Target, a leucine-rich repeat domain-containing protein from Prevotellaceae: MLYKNSYCKSLTKINIPNSVTNIGDRTFKNCESLTSINIPDGVTNIENSAFESCNSLVKINIPDSVTNIEFGAFYACESLTCIYIPDSVTTIDSGAFGNCNNIPSKIKSDIIKRFGKEVFESWPLLILSAESAKTR

Starting binder, a nanobody (VHH): QVQLQESGGGLVQAGGSLRLSCAASGNNFEITLAGWYRQAPGKEREFVAGIFDGYITYADSVKGRFTISRDNAKNTVYLQMNSLKPEDTAVYYCAARLGWKKTTYWGQGTQVTVSS

Predicted complex (target, then binder):
């Protein structure tokens, strides 16, 4: 069962059922007291703003089943210091780690090398479409 | 068909104010991210201000003078520009993401001219 309540401010721990395949849009948004979470091995997508403003989350394990991390998925996870992006992940959208100000520079550099600096944008600059701007 | 329409540009004296609006039409999706960019002749387009949920970011050159806001009921984003300077003269563009579509939509631009 996917959580639809993005205002779970007092929740410190949660169990996601093993049958879940997507962490939906804004599912854990503003879970400001959440300190840990286990993402089940069946999850393929961490959707838009899924963990936005999880201010107390220090570490997250992204399982090898995940292929996509969408826009702002971990935006403003200000306490996040420990994250590993499995080789299975092929796309990370803009701002997925925006305002994640405590990620060590080595980890940040490795992620930027794979996915570009846009994943860390504090407000993800909407990338100018060179083709759209030139042809219009 | 999704369209962004800017309005509120024009000619203003230095020290004056303008309010730009950017309205999204052609769908039922809420603006999730929006930003204002500007481009002066012969220069690269530059970021001015952006809003994502409750998070707001300004370019250093406009902090304290410009305010971005939005009205979700009208599906509209605003840029209040105070204490305008001649160097603020540019075409101002609105950009937005609607719902969680990955497409960035751009407005046509509105001219702001600040005379000294």
């Amino acid at each position: 069962m996917l959580y639809k309540n993005s205002y779970c401010k007092s929740l410190t721990k949660i169990n996601i059922p093993n049958s879940v395949t997507n962490i939906g849009d804004r599912t854990f948004k503003n879970c400001e007291s959440l300190t840990s979470i286990n993402i089940p091995d069946g999850v393929t997508n961490i959707e838009n703003s899924a963990f936005e403003s999880c201010n107390s989350l220090v570490k997250i394990n992204i399982p090898d089943s995940v292929t996509n991390i969408e826009f702002g998925a971990f935006y403003a996870c200000e306490s996040l210091t420990c994250i590993y992006i499995p080789d299975s992940v092929t796309t990370i959208d803009s701002g997925a780690f925006g305002n994640c100000n405590n990620i060590p520079s080595k980890i940040k550099s490795d992620i930027i090398k794979r996915f570009g600096k846009e994943v860390f944008e504090s407000w993800p600059l909407l990338i100018l479409s060179a083709e759209s701007a030139k042809t219009r | 068909q999704v369209q962004l329409q800017e309005s509120g540009g024009g000619l203003v004296q230095a020290g004056g104010s303008l309010r730009l609006s950017c309205a999204a039409s052609g769908n039922n999706f809420e603006i999730t991210l929006a930003g204002w960019y500007r481009q002066a002749p012969g220069k690269e387009r530059e970021f001015v201000a952006g809003i994502f949920d409750g998070y707001i970011t300004y370019a250093d050159s406009v902090k304290g003078r410009f305010t971005i806001s939005r009205d979700n009921a009208k599906n509209t984003v605003y840029l209040q520009m105070n204490s305008l300077k001649p160097e603020d003269t540019a075409v101002y563009y609105c950009a937005a993401r609607l719902g969680w579509k990955k497409t960035t939509y751009w407005g046509q631009g509105t001219q702001v001219t600040v005379s000294s």

The site consists mostly of target loops, with charged residues such as Arg26, Lys29, Glu52 and Asp93 and aromatic ones such as Phe71, Tyr75 and Trp123. All structures and binding effects here are computed, not measured. Numbering is sequential along each chain rather than by an antibody scheme. Every edit is to the binder, and each design is compared with the parent, the best design so far.

Problem. Suppose p.Thr32Asn is introduced into CDR1. What happens to binding?

Solution. Predicted binding decreases. Thr32 only grazes target Arg26, yet with Asn the binder has no reliable placement. So slight a contact does not explain the loss.

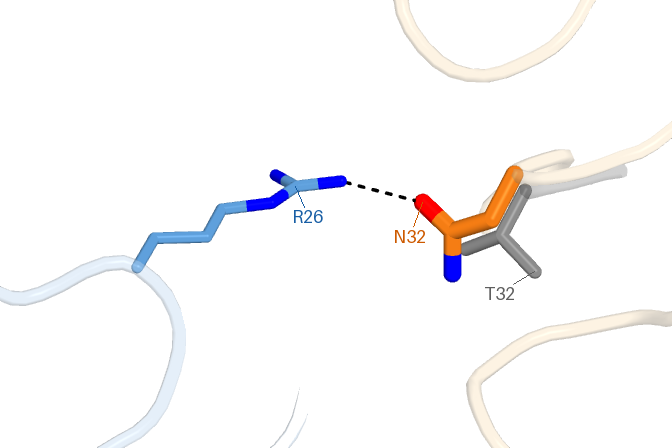
The p.Thr32Asn edit near Arg26, with the old side chain gray, the new one orange and target residues blue. Here and below, any dashes link polar atoms that lie close in one sampled model; only those that persist from model to model count as bonds in the text.

Problem. Summarise the binding consequence of p.Leu33Gln in CDR1 with p.Trp100Tyr in CDR3.

Solution. Reduced binding is predicted. Leu33 rests against target Phe71 and Trp123, while Trp100 spreads over target Asp25, Arg26, Asn48, Ser49 and Phe71. The variant cannot be placed with confidence. Either the polar amide or the smaller ring could weaken packing around Phe71.

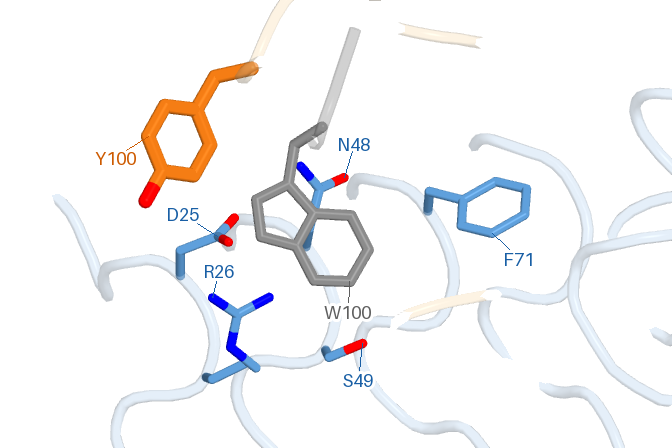
The p.Trp100Tyr edit with target Asp25, Arg26, Asn48, Ser49 and Phe71.

Problem. What is the likely effect of p.Leu33Pro in CDR1 with p.Gly54Glu in CDR2?

Solution. A large predicted gain in binding. Pro33 keeps leucine's contacts with target Phe71 and Trp123 and may stiffen the loop. Gly54 has no stable contact, whereas Glu54 forms a salt bridge with target Lys29, despite lying near the like-charged target Glu52. Binder Asp53 gives up its own bridge to Lys29, and Trp100 leaves target Asp25. Neither edit can claim the gain alone, and both pass into the new parent.

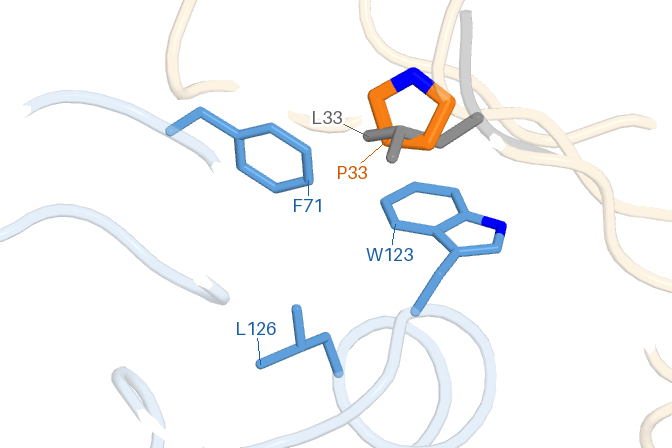
The p.Leu33Pro edit with target Phe71, Trp123 and Leu126.

Problem. Is the binder worse than the parent after p.Trp100His in CDR3?

Solution. Yes, it is predicted to bind far worse. Trp100 lies against target Arg26, Asn48 and Phe71, but His100 holds no lasting contact. The smaller, more polar ring probably cannot span this patch. Binder Phe52 and Asp53 also lose their packing against target Glu52, although Asp53 regains its bridge to Lys29.

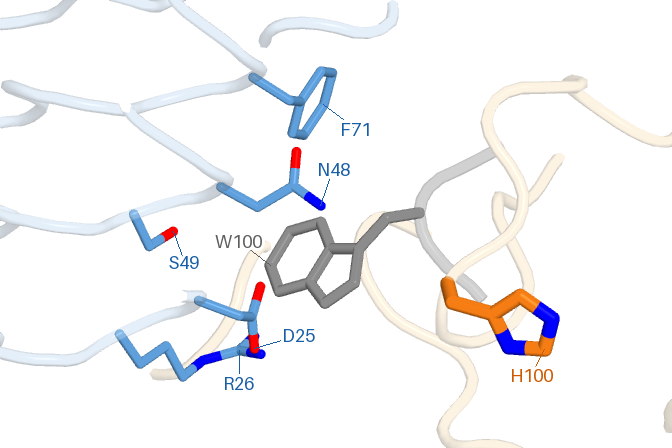
The p.Trp100His edit with target Arg26, Asn48, Phe71 and their neighbours.

Problem. Is the binder improved by p.Glu54Gln in CDR2 with p.Ala95Leu in CDR3?

Solution. It appears not; predicted binding worsens greatly. Neutral Gln54 merely brushes target Asn30 and Glu52, leaving Lys29 to binder Asp53. Leu95 reaches target Ile127, where alanine has no steady contact, but the binder shifts and Trp100 comes away from target Arg26, Asn48 and Phe71. Lost charge, added bulk or both may be responsible.

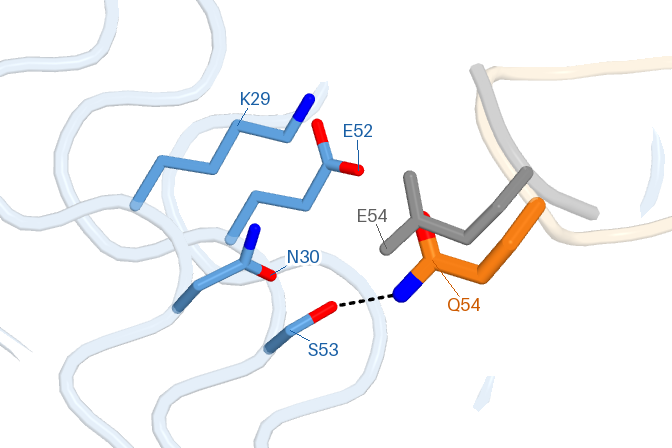
The p.Glu54Gln edit with target Lys29, Asn30, Glu52 and Ser53.

Problem. Is binding better after p.Pro33Ala in CDR1, or not?

Solution. It is not; the prediction is far worse. Proline's ring sits against target Phe71 and Trp123, and alanine keeps neither contact. A methyl group seems too small for this aromatic surface, and it also leaves the backbone freer.

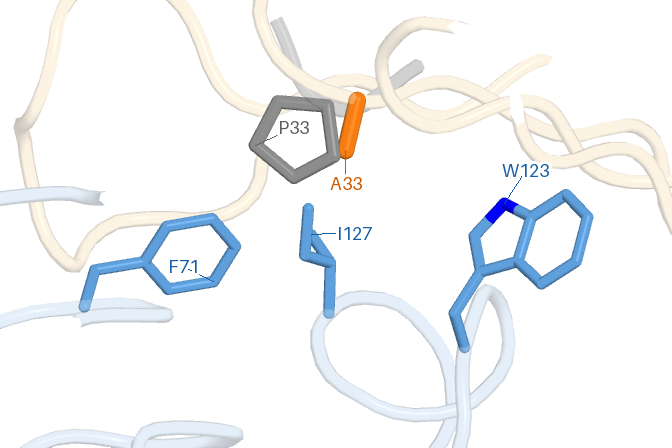
The p.Pro33Ala edit with target Phe71, Trp123 and Ile127.

Problem. Suppose p.Arg97Ile is introduced into CDR3. What happens to binding?

Solution. Predicted binding decreases sharply. In the parent, Arg97 both leans on target Phe71 and forms a salt bridge with target Asp93. Isoleucine retains only the packing, and the binder moves. Binder Phe52 trades target Glu52 for Gly72, and Trp106 gains packing and a hydrogen bond with target Glu131. These apparently cannot replace the charge pair.

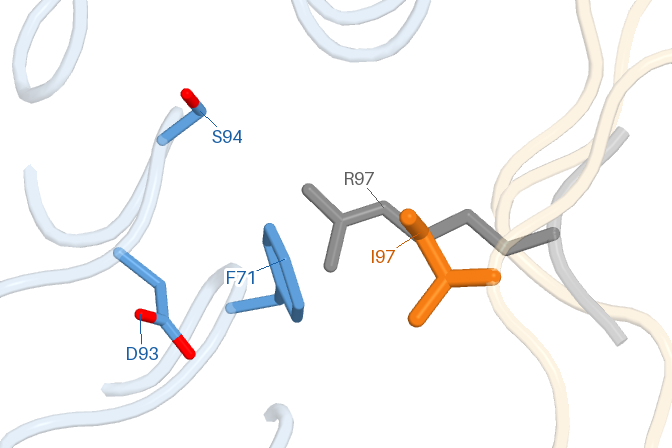
The p.Arg97Ile edit with target Phe71, Asp93 and Ser94.

Problem. Summarise the binding consequence of p.Ala34Met in CDR1 with p.Ala95Phe in CDR3.

Solution. Greatly reduced binding is predicted. Ala34 scarcely meets target Trp123, and Ala95 has no persistent contact. With both enlarged, no convincing complex emerges. Crowding within the binder or at the interface is plausible, but cannot be assigned to either edit.

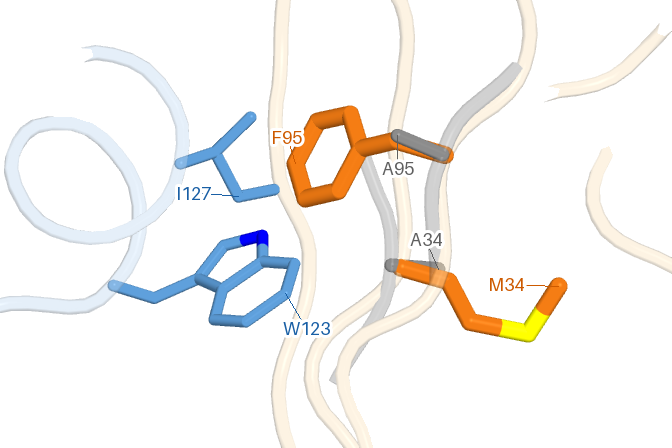
The p.Ala34Met and p.Ala95Phe edits, overlaid on the parent's pose, with target Trp123 and Ile127.

Problem. What is the likely effect of p.Tyr55Val in CDR2?

Solution. A large predicted loss in binding. Tyr55 nestles against target Glu52, Tyr75 and Ala76 and hydrogen-bonds to target Ser53. With valine the binder's position is uncertain, probably because a short aliphatic side chain offers neither the ring's broad surface nor its hydroxyl.

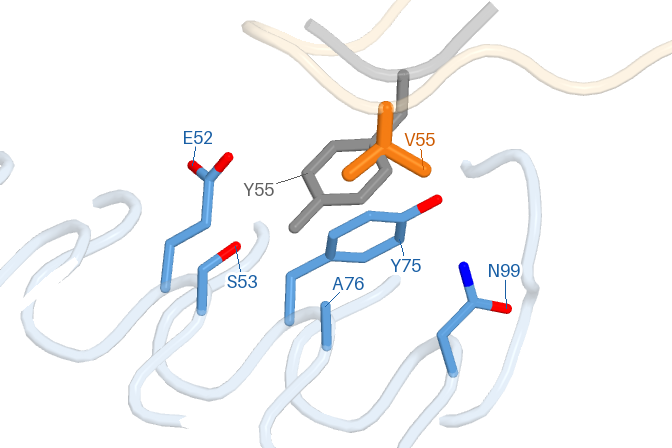
The p.Tyr55Val edit with target Glu52, Ser53, Tyr75 and Ala76.

Problem. Is the binder worse than the parent after p.Ile51Ala with p.Glu54Tyr, both in CDR2?

Solution. Yes, it is expected to bind far worse. Ile51 only skims target Trp123, while Glu54 pairs with target Lys29, and the variant finds no dependable pose. Tyrosine cannot form that salt bridge, a plausible cause, though shrinking residue 51 may also contribute.

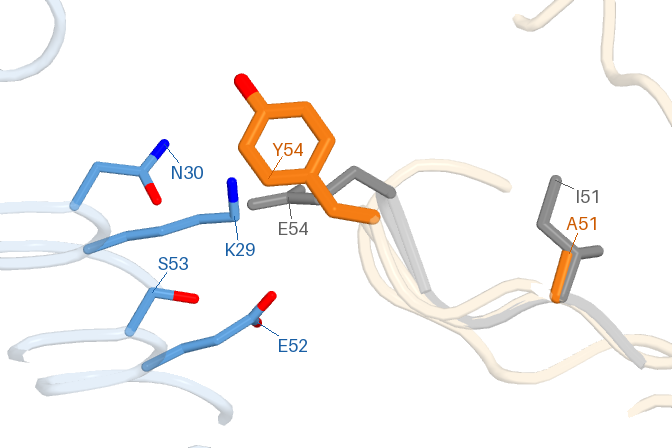
The p.Ile51Ala and p.Glu54Tyr edits, overlaid on the parent's pose, with target Lys29, Asn30, Glu52 and Ser53.

Problem. Is the binder improved by p.Ile51Lys in CDR2?

Solution. It appears not; predicted binding is about the same. Lysine, like isoleucine, makes only glancing contact with target Trp123, suggesting that this side chain does little at the interface. The parent keeps Ile51.

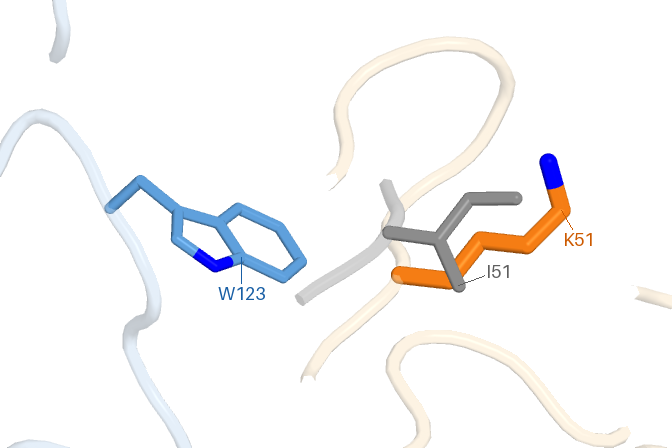
The p.Ile51Lys edit with target Trp123.

Problem. Is binding better after p.Pro33Ile in CDR1, or not?

Solution. No, it is computed to be far worse. Isoleucine still contacts target Phe71 and Trp123, and binder Trp100 picks up target Asp25, but binder Arg97 loses its bridge to target Asp93. Hydrophobic contact alone seems insufficient; proline's compact, rigid shape may help neighbouring residues sit well.

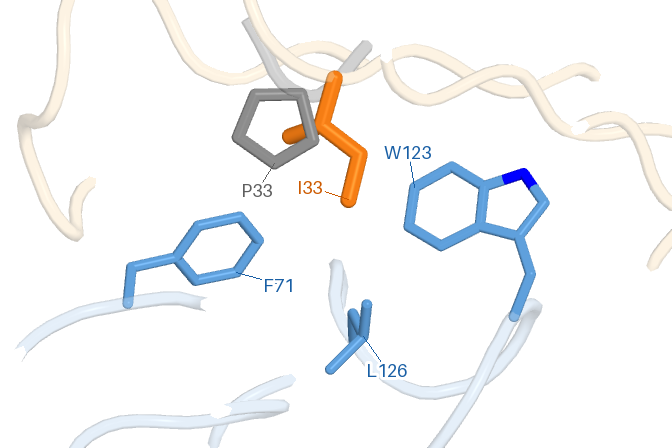
The p.Pro33Ile edit with target Phe71, Trp123 and Leu126.

Problem. Suppose p.Glu54Arg is introduced into CDR2. What happens to binding?

Solution. Predicted binding falls steeply. Arg54 hydrogen-bonds to target Asn30 and Ser53 instead of pairing with Lys29. Binder Asp53 takes up that salt bridge, but loses its packing on Lys29 and its bridge to target Arg26. As with glutamine and tyrosine, the acid at 54 is gone, suggesting that Arg26 and Lys29 are best served by an acid each.

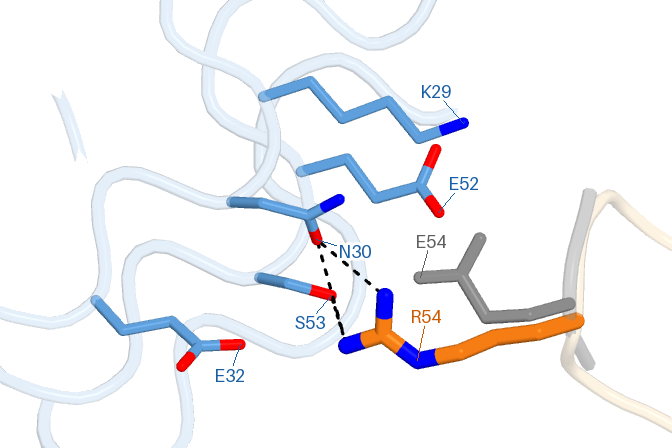
The p.Glu54Arg edit with target Lys29, Asn30, Glu52 and Ser53.

Problem. Summarise the binding consequence of p.Ile51Trp with p.Tyr55Ile, both in CDR2.

Solution. Much weaker binding is predicted, with no well-defined complex. Ile51 has little contact to lose, whereas Tyr55 engages target Glu52, Ser53, Tyr75 and Ala76. Given the valine result, removing tyrosine could be enough, though the bulky tryptophan may add to the damage.

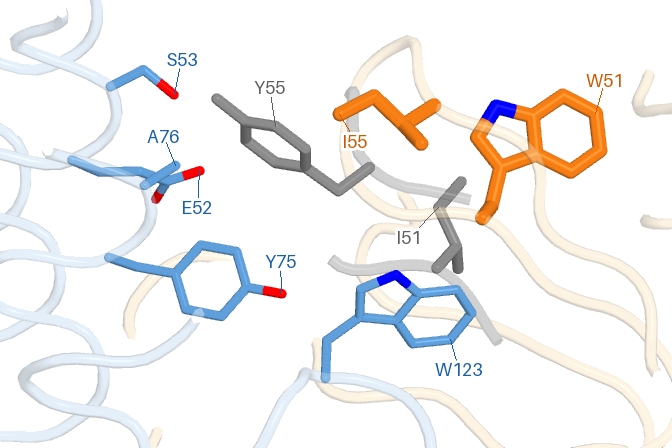
The p.Ile51Trp and p.Tyr55Ile edits with target Glu52, Ser53, Tyr75, Ala76 and Trp123.

Problem. What is the likely effect of p.Pro33Val in CDR1 with p.Ala95Gly in CDR3?

Solution. A predicted loss in binding. Valine preserves the contacts with target Phe71 and Trp123, and residue 95 lacks a steady contact before and after. The contacts leave the loss unexplained, though either edit could loosen the backbone.

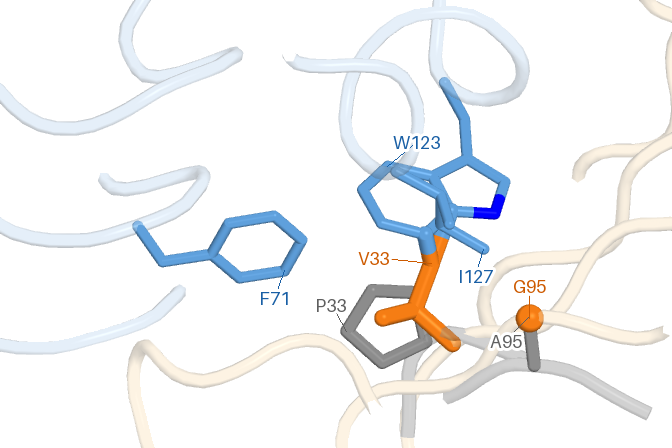
The p.Pro33Val and p.Ala95Gly edits with target Phe71, Trp123 and Ile127.

Problem. Is the binder worse than the parent after p.Thr57Phe in CDR2?

Solution. No, it is predicted to bind better. Thr57 makes no sustained contact, while Phe57 settles against target Ser122 and Trp123. The larger ring probably buries surface that threonine cannot reach. This design becomes the parent.

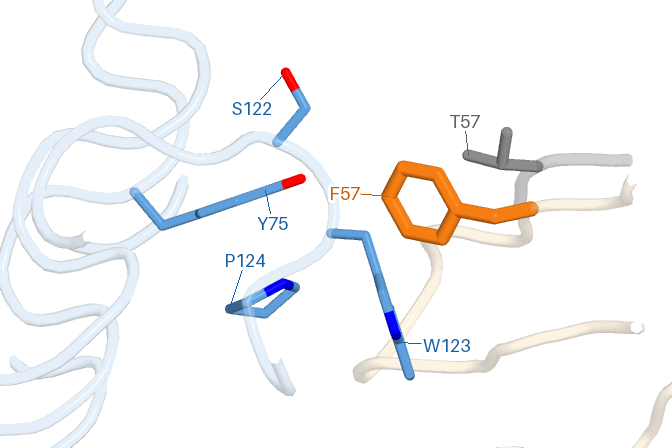
The p.Thr57Phe edit with target Tyr75, Ser122, Trp123 and Pro124.

Problem. Is the binder improved by p.Phe57Pro in CDR2?

Solution. It appears not; predicted binding worsens greatly. The ring that meets target Ser122 and Trp123 is gone, and the binder has no credible pose. Since threonine is tolerated without those contacts, proline probably also distorts the backbone here.

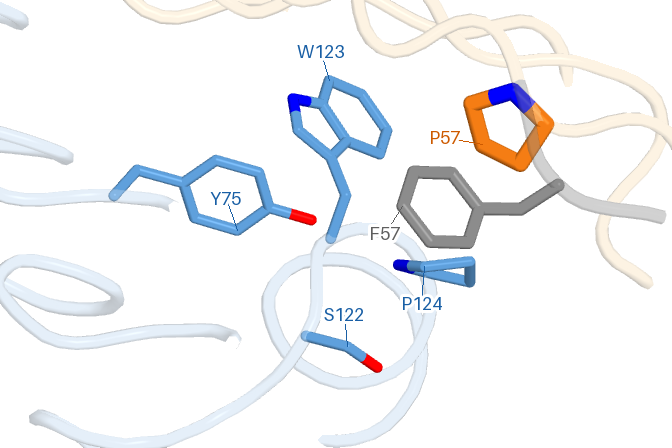
The p.Phe57Pro edit with target Tyr75, Ser122, Trp123 and Pro124.

The best design carries p.Leu33Pro, p.Gly54Glu and p.Thr57Phe. It is predicted to bind far better than the start, with moderate confidence in the modelled interface.

Final sequence: QVQLQESGGGLVQAGGSLRLSCAASGNNFEITPAGWYRQAPGKEREFVAGIFDEYIFYADSVKGRFTISRDNAKNTVYLQMNSLKPEDTAVYYCAARLGWKKTTYWGQGTQVTVSS

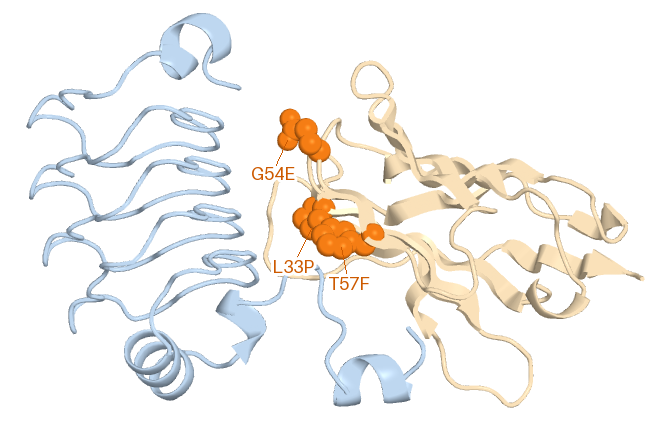
The whole final complex, with the target pale blue, the binder pale orange and side chains differing from the start as orange spheres.

For this target, the predictions favor close packing around its aromatic residues, flanked by matched charges. On the binder, that means compact, rigid Pro33 against Phe71 and Trp123, aromatic Phe57 against Ser122 and Trp123, and broad Trp100 across Arg26, Asn48 and Phe71. Binder Tyr55 supplies a ring beside target Tyr75 and a hydrogen bond to target Ser53. Acids at binder positions 53 and 54 pair with target Arg26 and Lys29, while binder Arg97 pairs with target Asp93. Binder Tyr37, Phe47, Phe52 and Trp106 also line the interface but are untested.

The predictions argue against shrinking the aromatics at 55 and 100, removing the charge at 54 or 97, replacing Pro33 or Thr32, and placing proline at 57. Added bulk at 34 and 95 is suspect, though tested only in combinations, and position 51 accepts lysine without benefit.